Interface mutations in a nanobody designed against a bacterial AbiEii/AbiGii family protein

The starting design was a 122-residue nanobody, modelled with all three CDR loops against a bacterial nucleotidyl transferase of the AbiEii/AbiGii toxin family. All structures and binding outcomes were predicted by computation, and none was measured.

Target: MQSQKEVSFFKLIRELNRAKVRYLIIGRRAVILYGGPVLTVDIDLWIHPEDKRRVLSLLLDRLGLEISHPPDTKKPIISGFSGSRKFDLFFQRSVKNIENEKIEFEDCYKNSILKEDPREDISFRIPSIDDLIRLKKIRKPNVKDEQDIAYLLKAKRLFGKPKTR

Starting design: QVQLQESGGGSVQAGGSLTLSCAASGYDFSDFIMGWFRQAPGKENEGVAAISTKGRSTTYADSVKGRFTISRDNAKDTVYLRMNSLKPEDTAIYYCASGDFFTLLPGYFQYWGQGTQVTVSS

Folding the sequences together gives this model.
Amino acid sequence: MQSQKEVSFFKLIRELNRAKVRYLIIGRRAVILYGGPVLTVDIDLWIHPEDKRRVLSLLLDRLGLEISHPPDTKKPIISGFSGSRKFDLFFQRSVKNIENEKIEFEDCYKNSILKEDPREDISFRIPSIDDLIRLKKIRKPNVKDEQDIAYLLKAKRLFGKPKTR
Amino acid sequence: QVQLQESGGGSVQAGGSLTLSCAASGYDFSDFIMGWFRQAPGKENEGVAAISTKGRSTTYADSVKGRFTISRDNAKDTVYLRMNSLKPEDTAIYYCASGDFFTLLPGYFQYWGQGTQVTVSS
């Protein structure tokens, strides 16, 4: 068994971009990318279900990540690990939040933005602020979720970005 | 198992110089943002300097700007902090750290070394 190396967030996203995977960075890492003053070590990705096998194979074969299931698994939510770093991968076509809103990957992806970091020559695809707030309600919000939502509402006013469509 | 090991600390008189090194292993060093942080007894951990993955961008705390220089050698998996014109208030344990974000905020860094003591006497 070969030794495992910690895979950087940048390398992961570069490989997804190079392979033209349809993904959205979600969770607190997306809040950080909007400038939020929050902490996380986890990486949460929502990936188009039709890209699932290709992504799991890429993570296993090119990046050497441990994944909890083989690439042909039918499970819609898979954990992956790179040393001590955990990746949560969501392959559901849609999710429902506690307000009974159905949130479709295709709609979030269409409304998503491409956040660029020229210092690292990389771009990150993240949901719109509105969609990220709706995704934060997949479970009952705890104190941290409420803080994240409050920050996102403030960031929406500061950036003034119009909704696409 | 990411490991970061600082070295080069010690005691100097005010006005002196030191260079700290931090050797990294267990990961692809060139893909991480690196930072130097310091903590004096009873004080908060404070960001000193940070450097982007390729070394193209650096940032410094106002208190060290013009005196300290962060650099990295990705071929040797090592980040450096050259400290000139040292003052007694620079006395602290210095830590290197790796993260995914270009910032001086310590909470954004995931991997940390064990620290090296720098003592500046007047």

Numbering is sequential along each chain, and residues are the binder's unless labelled as the target's. CDR1 lay against target Ser8 and Phe10, and CDR2 met target residues 119 to 121. In CDR3, Asp100 formed salt bridges with target Arg29 and Arg85, while Phe101 rested on helical target residues Ile32 and Leu33. Each trial mutated the best design so far, called the working design.

Trial 1 put glutamine in place of Gly26, which grazed target Lys5 and Glu6, and arginine in place of Lys54, which had no steady contact. Computed binding was essentially unchanged, and neither was kept. A backbone hydrogen bond from Gln26 to target Glu6 and a salt bridge from Arg54 to target Asp121 were perhaps offset by repulsion between Arg54 and target Arg14.

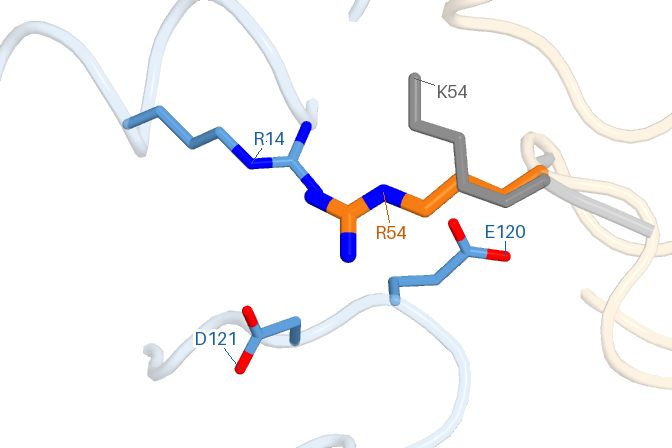
Arginine (orange) in place of Lys54 (gray), with target Arg14, Glu120 and Asp121 (blue). Here and below, any dashes link polar atoms that lie close in one sampled model; the discussion ignores those that don't recur across predictions.

Trial 2 put leucine in place of Phe32, methionine in place of Phe101 and phenylalanine in place of Tyr111. The original rings touched, respectively, target Ser8, Ile32 with Leu33, and Glu6. The variant scored far below the working design. It could not be placed reliably, leaving the cause unresolved.

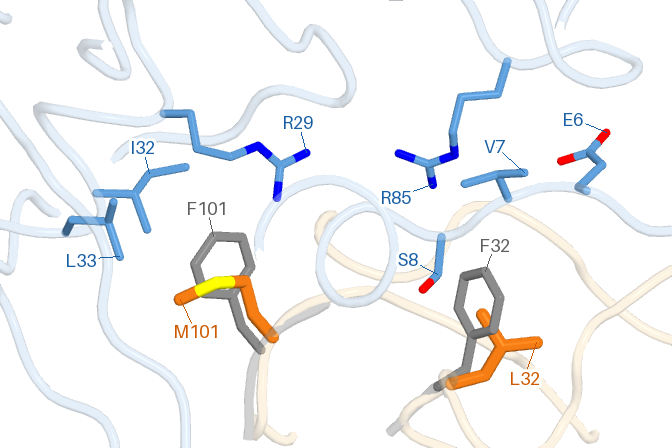
Methionine at 101 and leucine at 32, with target Ser8, Ile32 and Leu33.

Trial 3 tested leucine in place of Phe101, on the target helix, and glutamate in place of Gln110, which touched target Val41 and hydrogen-bonded to target Arg85. Computed binding fell sharply, with no dependable pose. Both variants lacking the Phe101 ring had fared badly, although neither isolated its loss.

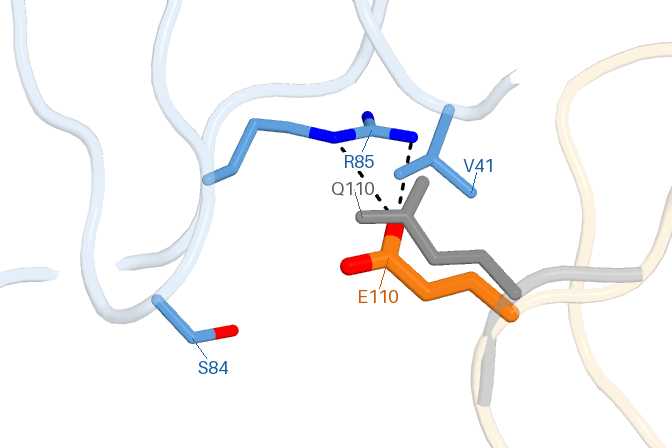
Glutamate at 110, with target Val41, Ser84 and Arg85.

Trial 4 put aspartate in place of Thr53, which lay against target Phe10 and hydrogen-bonded to target Glu120, and tryptophan in place of Gly107, which brushed target Leu39. The pair was predicted to destabilize the complex greatly. No pose was trustworthy, but charge repulsion and crowding were plausible causes.

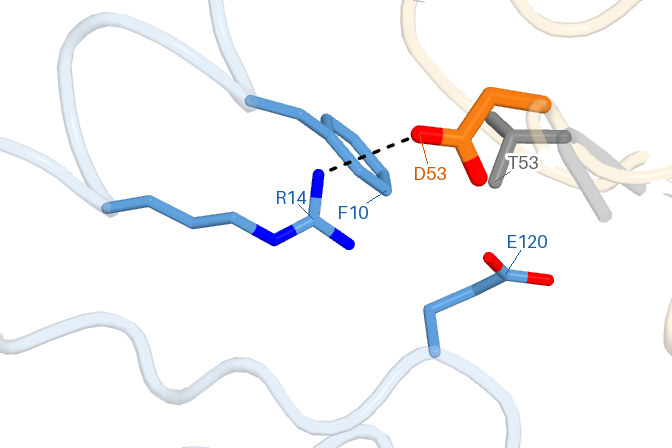
Aspartate at 53, with target Phe10, Arg14 and Glu120.

Trial 5 put arginine in place of Lys54 and tryptophan in place of CDR3 Phe109, neither of which had a steady target partner. Computed binding went up, and both were kept. Arg54 again paired with target Asp121, while Trp109 made no consistent contact. Given trial 1, an indirect effect of tryptophan on loop shape was possible, but the contacts did not explain the gain.

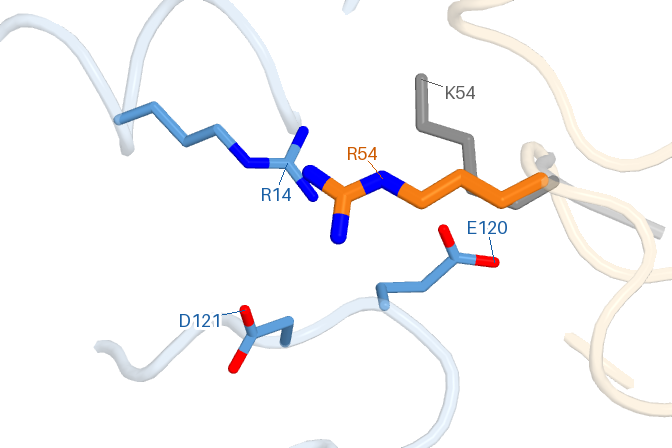
Arginine at 54, with target Arg14, Glu120 and Asp121.

Trial 6 introduced glutamine in place of Phe32, beside target Ser8, and arginine in place of Thr53, against target Phe10 and Glu120. This was a much poorer predicted binder with an uncertain pose. The aromatic ring, the compact threonine or both may have been needed.

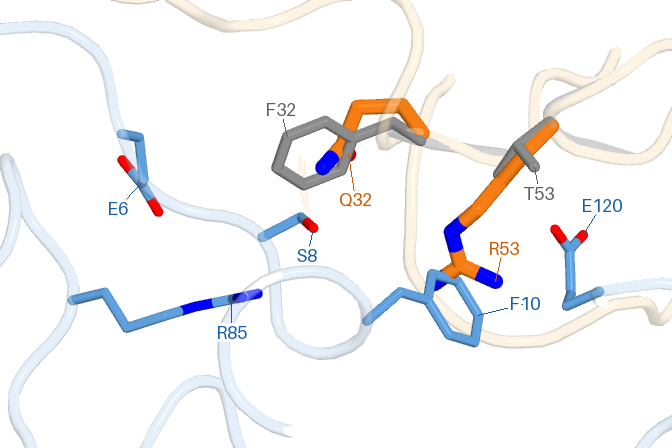
Arginine at 53 and glutamine at 32, overlaid on the earlier pose, with target Ser8, Phe10 and Glu120.

Trial 7 put aspartate in place of Arg54, the partner of target Asp121, and isoleucine in place of Asp100, the partner of target Arg29 and Arg85. Binding was predicted to weaken greatly. No reliable pose emerged, possibly because both sites lost their complementary charge.

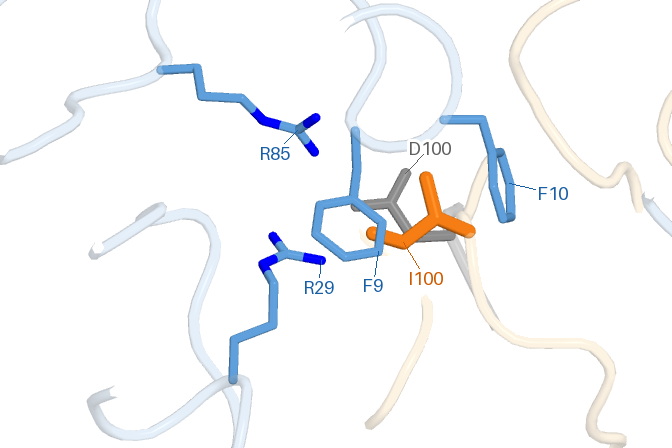
Isoleucine at 100, overlaid on the earlier pose, with target Phe9, Arg29 and Arg85.

Trial 8 put methionine in place of Ile33, which touched target Phe10, and tyrosine in place of Ser52, which skimmed target Arg119 and Glu120. The variant scored below the working design. Met33 preserved its contact, and Tyr52 engaged both neighbors, hydrogen-bonding to target Arg119. However, Phe102 and Tyr108 lost contacts, suggesting a cost to the seating of CDR3.

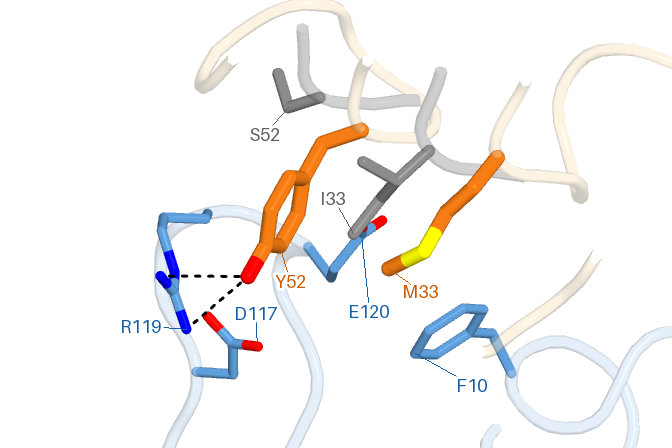
Tyrosine at 52 and methionine at 33, with target Phe10, Arg119 and Glu120.

Trial 9 combined valine in place of the lightly engaged Ser52, glutamate in place of the salt-bridging Asp100 and isoleucine in place of Tyr108, which touched target Ile32 and hydrogen-bonded to the target Gly36 backbone. Computed binding went down. Val52 met target Glu120 and Glu100 retained both bridges, but Ile108 traded the tyrosine's contacts for target Leu39, one possible cause.

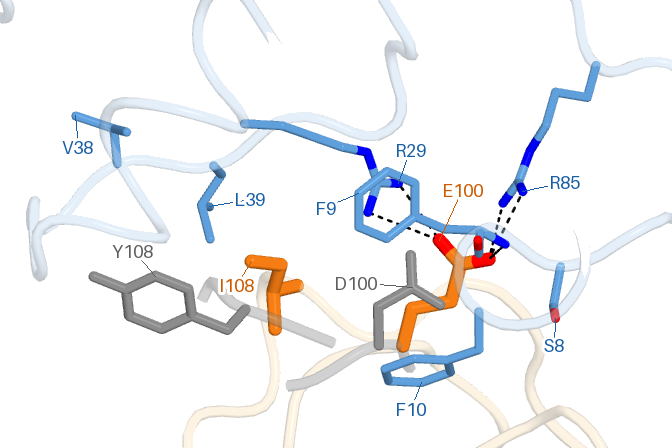
Glutamate at 100 and isoleucine at 108, with target Arg29, Leu39 and Arg85.

Trial 10 tested only serine in place of Tyr108, removing the ring that reached target Ile32 and Gly36. It was predicted to stabilize the complex and was kept. Ser108 merely brushed target Ile32 and residues 38 to 41, while Val2 and Tyr27 gained contact with target Glu6. Less bulk may have let the nanobody settle better.

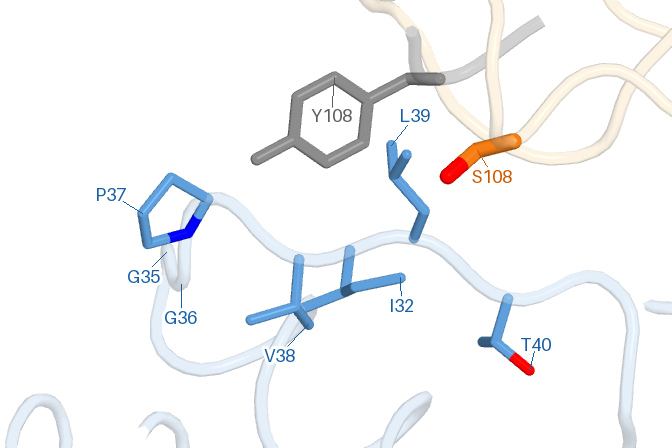
Serine at 108, with target Ile32 and residues 35 to 40.

Trial 11 put serine in place of Arg54 and valine in place of Asp100, both salt-bridging residues, and tyrosine in place of Phe102, which leaned on target Arg119. Computed binding dropped steeply, and no pose was dependable. As in trial 7, lost charge pairing was a likely contributor.

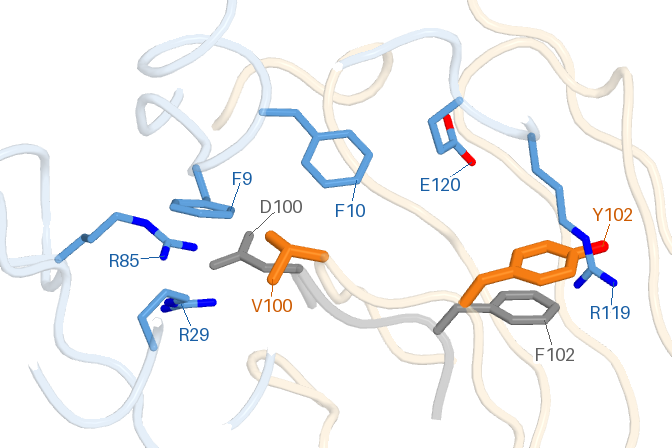
Valine at 100 and tyrosine at 102, with target Arg29, Arg85 and Arg119.

Trial 12 put leucine in place of Ser57, which touched target Arg119, and methionine in place of Gly107, which grazed target Leu39 and Thr40. The variant scored far below the working design and could not be placed reliably. Together with trial 4, this hinted at little room at 107.

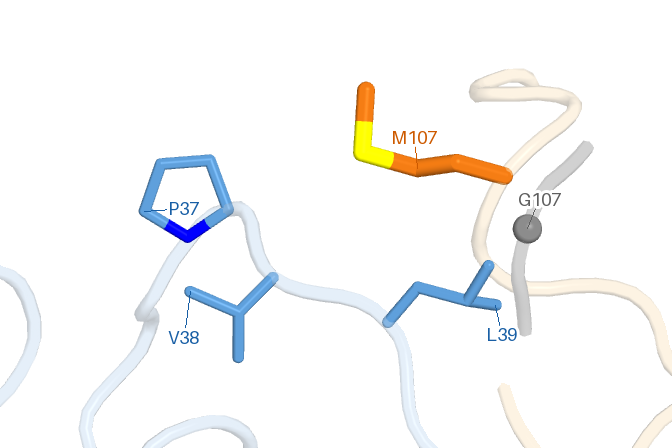
Methionine at 107, with target Pro37, Val38 and Leu39.

Trial 13 put glutamine in place of both Gly26 and Ser108, each only lightly in contact, and lysine in place of Arg54, the partner of target Asp121. This was a better predicted binder, and all three were kept. Gln26 remained peripheral, Lys54 lacked the salt bridge, and Tyr111 lost a hydrogen bond to target Ser84. Gln108, however, touched target Ile32 and hydrogen-bonded to the backbone of target Gly36 and Val38, possibly outweighing those losses.

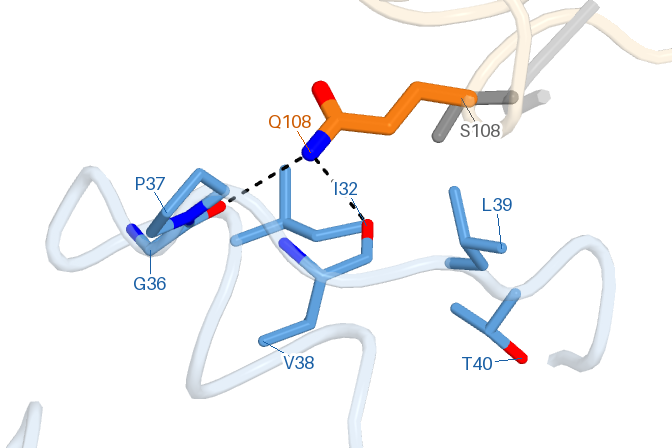
Glutamine at 108, with target Ile32, Gly36 and Val38.

Trial 14 put serine in place of Ile33, against target Phe10, and histidine in place of Ser57, against target Arg119. Binding was predicted to weaken sharply. His57 added a hydrogen bond to the target Arg119 backbone, but Ser33 scarcely reached target Phe10. Lost hydrophobic contact at 33 or added bulk at 57 could have been responsible.

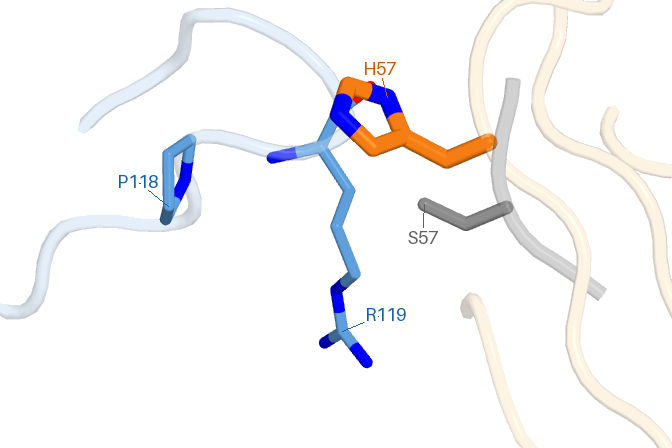
Histidine at 57, with target Pro118 and Arg119.

Trial 15 tested tryptophan in place of Gln108, the hydrogen-bond partner of target Gly36 and Val38. Computed binding went far down. Trp108 lay against target Ile32 and Leu39 without either bond, and Leu105 lost contact with target Pro37. The large ring apparently fitted this loop poorly.

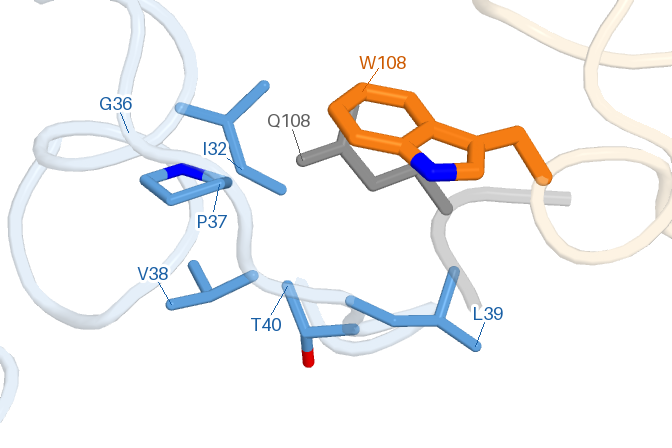
Tryptophan at 108, with target Ile32, Pro37 and Leu39.

Trial 16 put leucine in place of Tyr27, which touched target Glu6, and arginine in place of Tyr111, which hydrogen-bonded to that glutamate and touched target Arg85. The pair was predicted to strengthen binding and was kept. Leu27 made little contact, but Gln26 gained a backbone hydrogen bond with target Glu6. Arg111 formed a salt bridge with target Glu6 and a hydrogen bond to target Ser84. Better charge matching may have helped, although neither mutation was tested alone.

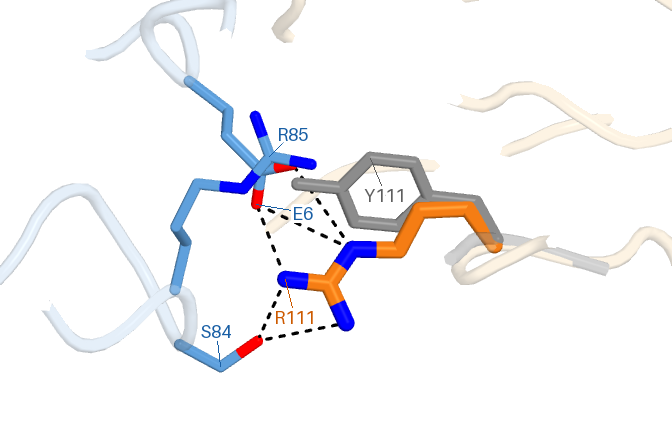
Arginine at 111, with target Glu6, Ser84 and Arg85.

Trial 17 put tyrosine back in place of the lightly engaged Leu27, and threonine in place of Asp28, which formed salt bridges with target Lys5 and Lys11. This was a far poorer predicted binder. Both bridges and the Gln26 backbone bond disappeared, and the new side chains only grazed the target, suggesting that CDR1 had loosened.

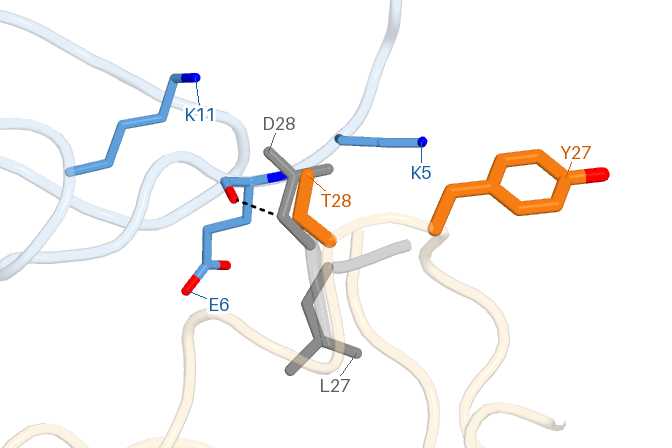
Threonine at 28 and tyrosine at 27, with target Lys5, Glu6 and Lys11.

Trial 18 tested isoleucine in place of Gln108, which contacted target Ile32, Gly36 and Val38. It was predicted to destabilize the complex greatly. Ile108 still touched target Ile32, but its side chain could not hydrogen-bond to the loop backbone. A new bond from Gln110 to target Arg85 apparently did not compensate.

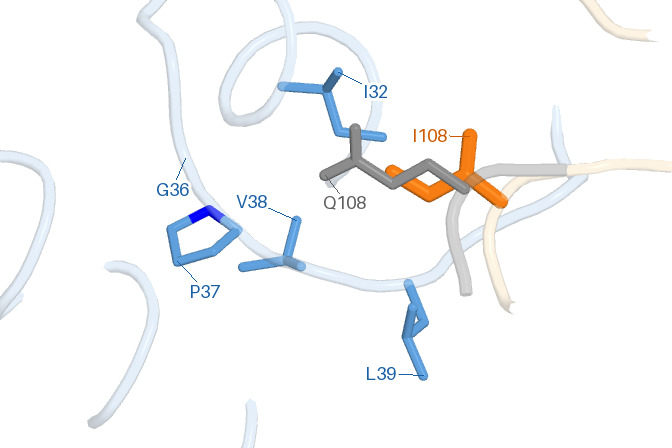
Isoleucine at 108, with target Ile32, Gly36 and Val38.

The best design came from trial 16 and was a far better predicted binder than the start, with a confidently modelled interface. It differed from the start by Gln26, Leu27, Gln108, Trp109 and Arg111.

Final design: QVQLQESGGGSVQAGGSLTLSCAASQLDFSDFIMGWFRQAPGKENEGVAAISTKGRSTTYADSVKGRFTISRDNAKDTVYLRMNSLKPEDTAIYYCASGDFFTLLPGQWQRWGQGTQVTVSS

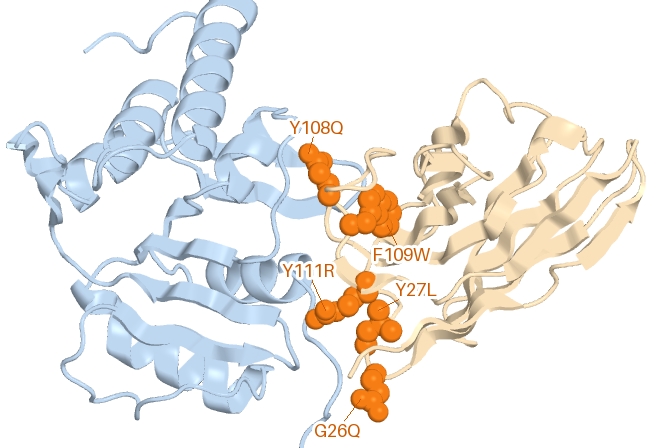
The final complex, with the target pale blue, the binder pale orange and the changed side chains as orange spheres.

The predictions most clearly favor a polar side chain of modest size at 108, particularly glutamine, which reaches the backbone of target Gly36 and Val38. Single mutations argue against tyrosine, tryptophan and isoleucine there. Less directly, from combined mutations, they favor complementary charges: an acid at 100 for target Arg29 and Arg85, an acid at 28 for target Lys5 and Lys11, and arginine at 111 for target Glu6. They also favor keeping hydrophobic side chains at 32, 33, 101 and 102, and threonine at 53 against target Phe10 and Glu120. The salt bridge at 54 appears dispensable, whereas removing those acids or adding bulk at 52, 57 or 107 accompanied weaker predicted binding and is best avoided.